Q: What surface of the target does this binder cover? The target is a VapC toxin family PIN domain ribonuclease from the Terrabacteria group, and the binder is a nanobody.

Target: MTGPPSDRHRCVRPDRPPHRDRTRRRSCPPPRITGEQVYAPAHLDHEVSRAIVRNKQRKNITERQAGQAITYLAQSGAQRIPLPSLLPRAWELRDNTHVGDALYMALAEEPGCPLVTTDTKVAGVPGIRCVVETLAKT

Starting nanobody: QVQLQESGGGLVQPGGSLRLSCAASGSVFFLMTIGWYRQPPGKQREWVATIDSDGGTRYADSVKGRFAISRDNAKNTVYLQMNDLKPEDTAVYYCNALVLGRESWGQGTQVTVSS

Modelled complex:
Amino acid sequence: MTGPPSDRHRCVRPDRPPHRDRTRRRSCPPPRITGEQVYAPAHLDHEVSRAIVRNKQRKNITERQAGQAITYLAQSGAQRIPLPSLLPRAWELRDNTHVGDALYMALAEEPGCPLVTTDTKVAGVPGIRCVVETLAKT
Amino acid sequence: QVQLQESGGGLVQPGGSLRLSCAASGSVFFLMTIGWYRQPPGKQREWVATIDSDGGTRYADSVKGRFAISRDNAKNTVYLQMNDLKPEDTAVYYCNALVLGRESWGQGTQVTVSS
């Protein structure tokens, strides 16, 4: 029913803390004009690869497009975070959300790393501690 | 990496209709979540509608029942059908794409609803 987690829950971006820090942690003056370093739990690659294979099997995309999408995924700039460090916190959320989403929430608990998402229900997940930026609201 | 191009804006009388298009470049359209936002004169940009990669849609309360978002994966295009337009719908409309944690914006298209 839903697409891969990456299209509901964006990778976290530590260069855009919600409300902090122009005064304390000046990254050197806007070192990347966009200010974007994107992080994701490492299961991102598995989830997106499955979606690519499904779309090819359903003939929504051609073999060439599937190969291009795999290359795009492999070359994406998101820094992958190994899952073991995220599992204890994701486990605490297990009754309130799917483990795939919980891994994103666990990752986003790092200070300055908001979870940016198009899923408006995320901020209401019981037990959530991370800062959530919902793109569906300005 | 992902480039978005809006089209279809214009001048329309109240009660009229317009269809906006957002054409996306790139090989991963099928993974994208696409949203429409608008910026009315002198106001902050506000969310209008979103369509996710599997076709689920969501709308702001101010446009429910009047606007419909859709996607055509064969054409790498998302549409916003705007019916029963009102002067308060006047704004620059932007499309936005989210894929693999990256957000991209189009340059915007002007919609003017004048009585």
């Amino acid at each position: 029913m839903t697409g891969p987690p990456s299209d509901r829950h964006r990778c976290v971006r530590p260069d855009r803390p919600p409300h902090r820090d122009r005064t304390r942690r000046r990254s050197c003056p806007p070192p990347r004009i966009t200010g974007e370093q994107v992080y994701a739990p490492a299961h991102l690659d598995h989830e997106v690869s499955r979606a690519i294979v499904r779309n090819k099997q359903r003939k929504n995309i051609t073999e060439r497009q599937a190969g291009q999408a795999i290359t795009y995924l492999a070359q994406s700039g998101a820094q992958r975070i190994p899952l073991p460090s995220l599992l204890p916190r994701a486990w605490e959320l297990r009754d309130n959300t799917h483990v795939g989403d919980a891994l994103y929430m666990a990752l986003a608990e790092e200070p300055g790393c908001p979870l940016v998402t198009t899923d408006t229900k995320v901020a209401g997940v019981p037990g959530i501690r991370c800062v959530v930026e919902t793109l569906a609201k300005t | 990496q992902v480039q978005l191009q809006e089209s279809g804006g214009g001048l329309v009388q109240p009660g009229g209709s317009l269809r906006l298009s957002c054409a996306a470049s790139g090989s991963v359209f099928f993974l994208m979540t696409i949203g429409w936002y608008r910026q009315p004169p002198g106001k902050q940009r506000e969310w209008v509608a979103t369509i996710d990669s599997d076709g689920g849609t969501r709308y702001a309360d101010s446009v429910k029942g009047r606007f419909a978002i859709s996607r055509d994966n064969a054409k790498n295009t998302v549409y916003l059908q705007m019916n029963d337009l009102k002067p308060e719908d006047t704004a620059v409309y932007y499309c936005n794409a989210l894929v693999l944690g990256r957000e991209s914006w189009g340059q915007g298209t002007q919609v003017t609803v004048s009585s």

A: CDR1 and CDR3 cover a largely hydrophobic helical patch around target V48, I52, A69, Y72 and L73. The nanobody also reaches target D7 and R10 near the N-terminus and L135 near the C-terminus. All structures and binding outcomes here are computed, not measured. Numbering runs sequentially along each chain, without an antibody scheme.

Q: With the starting nanobody as the baseline, is binding up, down or flat after L100F and E103Q?

A: Sharply down, by prediction. In CDR3, L100 nestles among target V48, Y72, L73 and S76, while E103 touches target L135. This candidate adds bulk and removes a charge, but it has no reliable placement to show which matters.

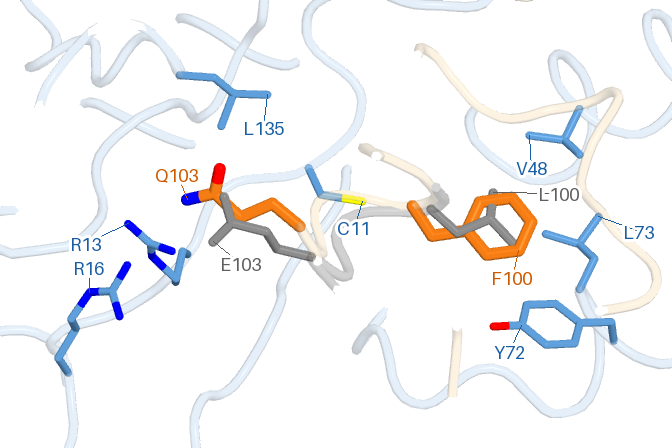
L100F and E103Q, with old side chains gray, new ones orange, and target residues including V48, Y72 and L135 blue. Here and below, any dashes link polar atoms that lie close in one sampled model; some don't hold up in repeat predictions, and the text doesn't count them.

Q: True or false: R58W with L100V would favor binding.

A: False; predicted binding is much poorer. In CDR2, R58 hydrogen-bonds to the backbone of target T118. Tryptophan may forfeit that bond, and the shorter valine may underfill leucine's site, though the new contacts are uncertain.

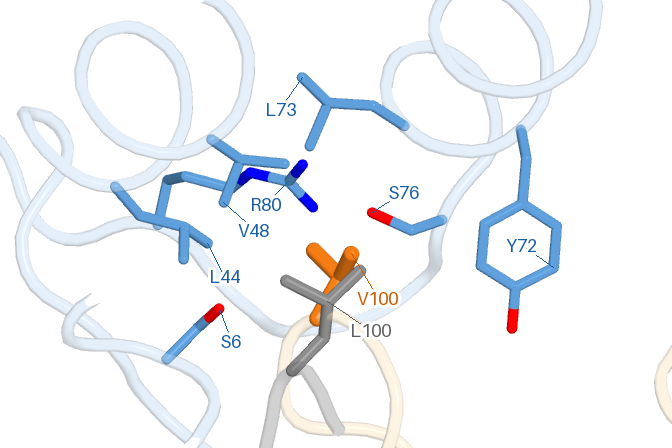
L100V with target V48, Y72, L73 and S76.

Q: Do F30R and L100F damage the interface?

A: Yes, predicted binding suffers badly. F30 in CDR1 lies against target I52, N55, I61 and A69. Charged arginine plausibly suits that mostly nonpolar surface poorly, but the candidate cannot be placed confidently, and L100F may share the blame.

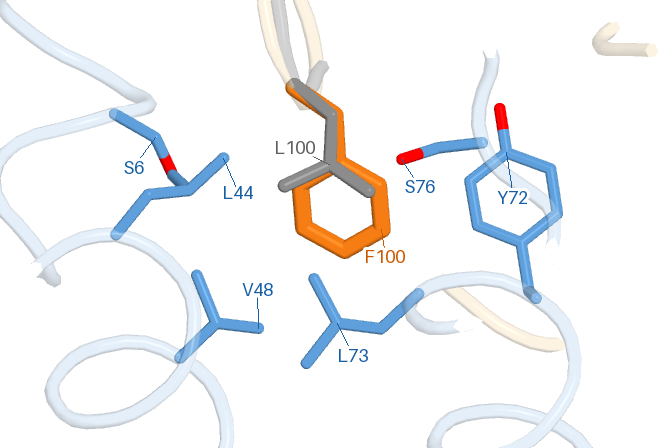
L100F laid onto the baseline's pose, with target V48, Y72 and L73.

Q: Might the G101W, E103F candidate bind more poorly?

A: Yes, poorer binding is expected. G101 in CDR3 only grazes target R10, C11, R13 and V38. The loop may need glycine's small size or backbone freedom, although no dependable complex emerges to confirm it.

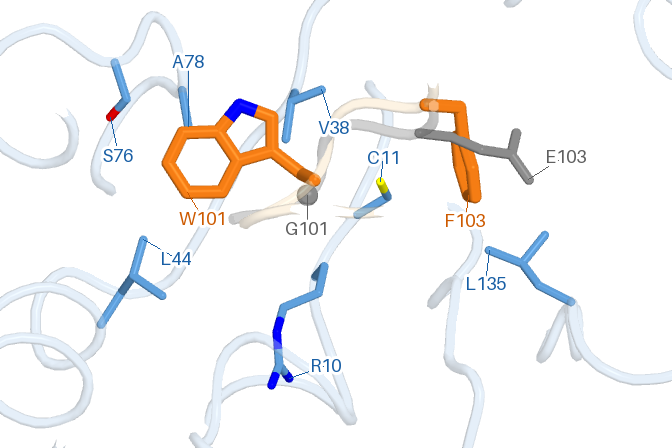
G101W and E103F with target R10, V38 and L135.

Q: What would you expect T33F and V99W to do to binding?

A: The prediction is that they weaken it. T33 in CDR1 hydrogen-bonds to the backbone of target D7, and V99 in CDR3 brushes target Y72. Phenylalanine lacks threonine's hydroxyl, and either new ring could crowd the interface, but their placement is unresolved.

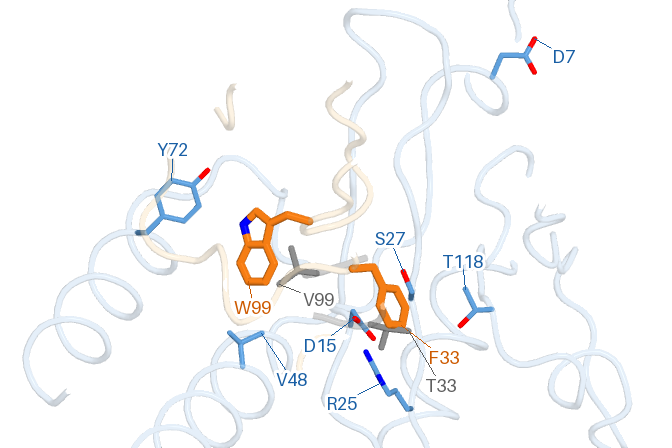
T33F and V99W with target D7, V48 and Y72.

Q: Determine whether binding rises after G101R and E103L.

A: No, predicted binding falls. Leucine could in principle keep E103's contact with target L135, whereas arginine puts a long, charged chain where glycine skims target R10 and R13. Crowding or repulsion is possible, though the bound arrangement is unclear.

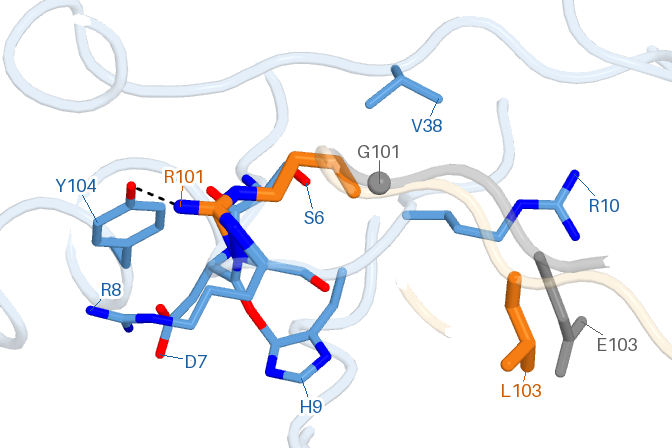
G101R and E103L with target R8, R10 and V38.

Q: Up, down or flat after L31P and R58W?

A: Far down, in the prediction, with no trustworthy pose. L31 in CDR1 rests on target V48, and proline could distort that loop. R58W again endangers the bond to target T118, so either change could be responsible.

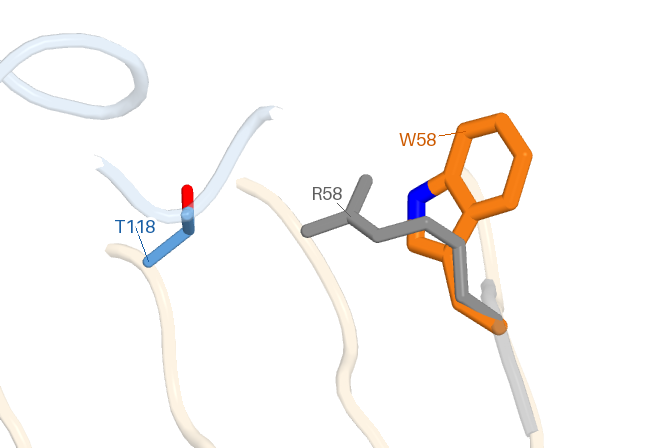
R58W laid onto the baseline's pose, with target T118.

Q: True or false: F30Y with S53T would improve on the baseline.

A: False; binding is expected to be far weaker. Tyrosine adds a hydroxyl where F30 meets target I52 and I61. Threonine adds a methyl where S53, in CDR2, hydrogen-bonds to target D7. Without a reliable structure, the contacts cannot explain so large a drop.

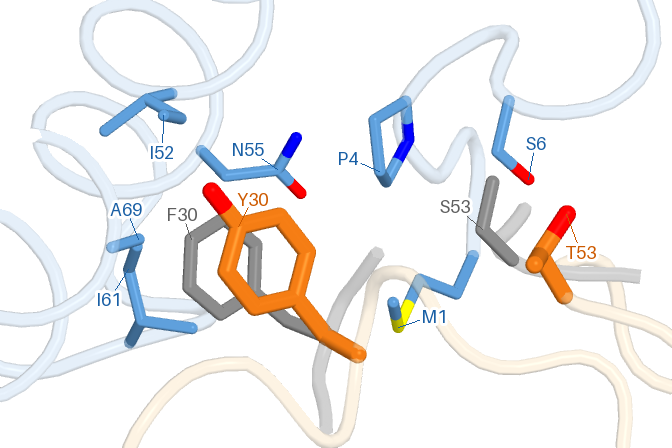
F30Y and S53T with target S6, I52, N55 and I61.

Q: Can you tell whether G101T and E103W damage the interface?

A: Yes, modelled binding suffers greatly. Branched threonine may restrict the loop at G101, and tryptophan may be too large beside target L135. Both are inferences, since this candidate finds no convincing position.

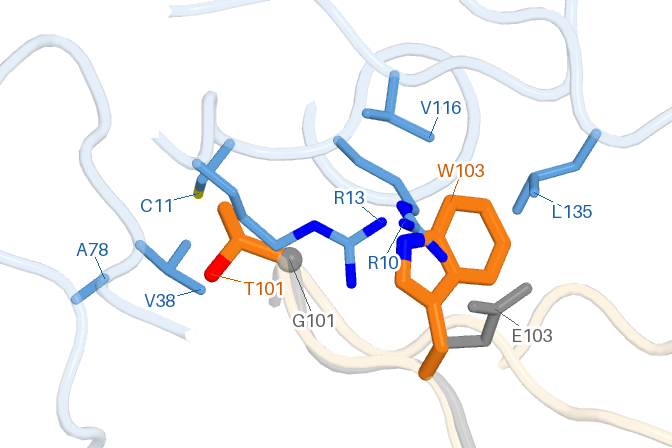
G101T and E103W laid onto the baseline's pose, with target R10, V38 and L135.

Q: Might S27A with E103V bind more poorly?

A: No; it is predicted to bind far better, and becomes the baseline. V103 keeps the contact with target L135 and adds target R10, while A27 in CDR1 loosens serine's contact with target Q68. In the framework, Y37 loses its hydrogen bond to target L135 but gains contact with A136, and W47 moves from target A136 to T120. A compact nonpolar residue may fit well between the target's leucine and arginine stem, though neither change is isolated.

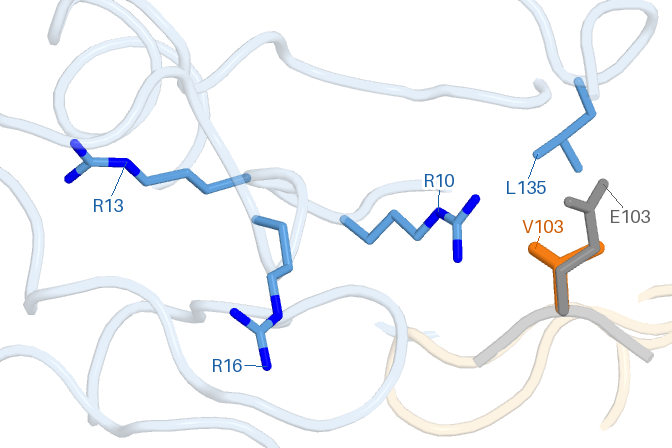
E103V with target R10 and L135.

Q: What should D54K and L100F do to binding, if anything?

A: Weaken it, according to the prediction. In CDR2, K54 keeps aspartate's bond to the backbone of target T2 but loses the one to G3. F100 touches the same residues as leucine, yet hydrogen bonds from binder R58 to target T118 and from binder G101 to target R10 disappear. The larger ring may nudge its loop.

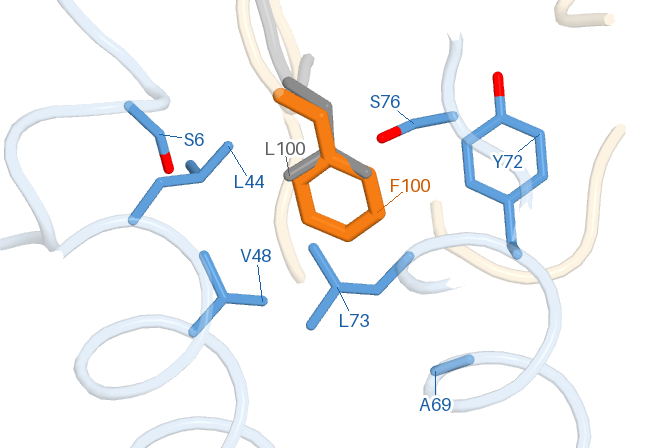
L100F with target V48, Y72, L73 and S76.

Q: Determine whether binding rises after D52F and R102F.

A: Yes, predicted binding rises, and both changes join the baseline. In CDR2, D52 scarcely reaches target T2 and D7, whereas F52 lies against target M1 and R8. In CDR3, F102 extends arginine's contact with target V38 to G77 and A78. The rings' broader packing apparently outweighs the loss of binder R58's hydrogen bonding to target T118.

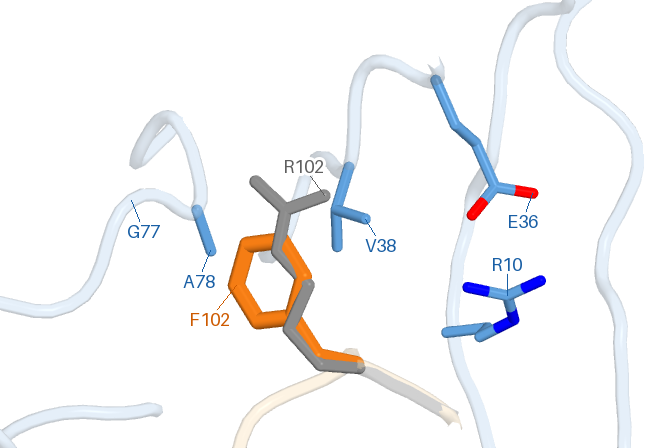
R102F with target V38, G77 and A78.

Q: Up, down or flat after S53D and F102Y?

A: Steeply down, as computed. Y102 keeps phenylalanine's contacts and adds hydrogen bonds to the backbone of target G77 and A78. But D53 loses serine's bond to target D7 and finds no steady partner, perhaps because like charges repel. The pose shifts, and binder T33 and L98 also lose interactions with D7, as does binder D54 with target G3.

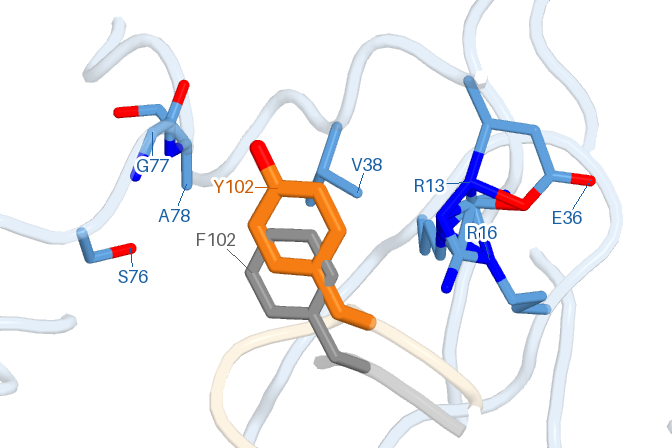
F102Y with target V38, G77 and A78.

Q: True or false: F30V with V99I would favor binding.

A: True, by prediction, so this candidate becomes the baseline. V30 keeps target I61 and gains Q65, giving up I52, N55 and A69. The longer I99 settles against target Y72, which valine only brushed. Binder A27 and L31 also reach Y72, with L31 trading target V48 for A69, while binder D54 loses its bond to target G3. The smaller V30 may let CDR1 repack.

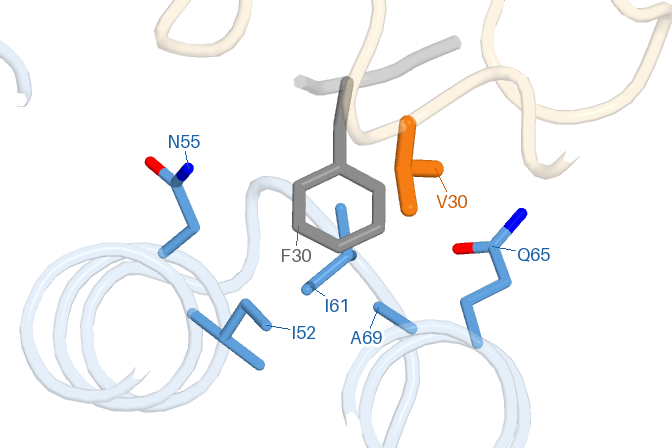
F30V with target I52, I61 and Q65.

Q: Do L31F and I99P damage the interface?

A: Yes, binding is expected to suffer severely. Binder L31 sits among target I52, A69 and Y72, and binder I99 also leans on Y72. Phenylalanine may overfill that space and proline may bend CDR3, but the candidate's pose is too uncertain to tell.

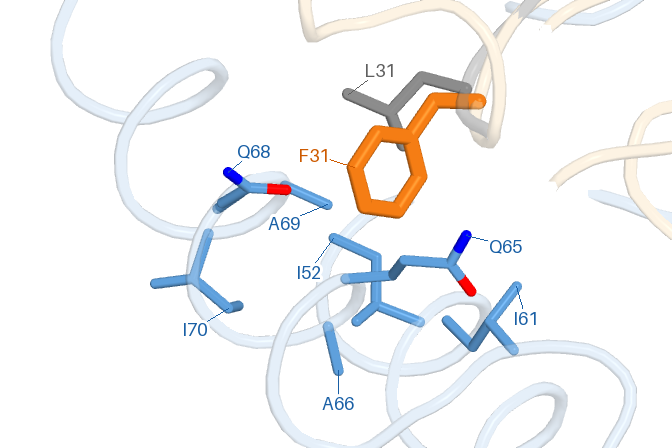
L31F laid onto the baseline's pose, with target I52, Q68 and A69.

Q: Which design is best overall?

A: The one carrying S27A, F30V, D52F, V99I, R102F and E103V. It has a confidently modelled interface and is predicted to bind far better than the start.

Its sequence: QVQLQESGGGLVQPGGSLRLSCAASGAVFVLMTIGWYRQPPGKQREWVATIFSDGGTRYADSVKGRFAISRDNAKNTVYLQMNDLKPEDTAVYYCNALILGFVSWGQGTQVTVSS

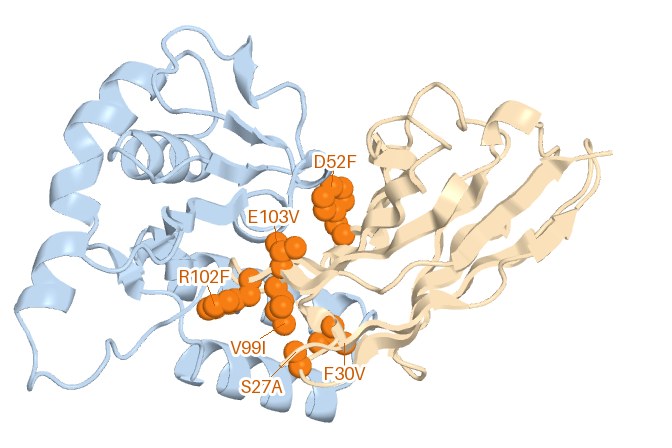
The whole final complex, with the target pale blue, the binder pale orange and side chains that differ from the start as orange spheres.

Q: What does this target want from a binder?

A: The predictions favor aliphatic side chains over the target's helical patch: binder A27, V28, L31, I99 and L100 around target Y72, and binder V30 against target I61. They also favor rings at binder 52 and 102, beside target R8 and V38 respectively, and a compact valine at binder 103, between target R10 and L135. Small, polar binder T33 and S53 hydrogen-bond to target D7, and the backbone of binder G101 bonds to target R10.

On the binder, they argue against replacing L100 or G101, proline at 31 or 99, arginine or tyrosine at 30, aspartate at 53 and tryptophan at 58. Because the changes come in pairs, each single-position preference remains an inference.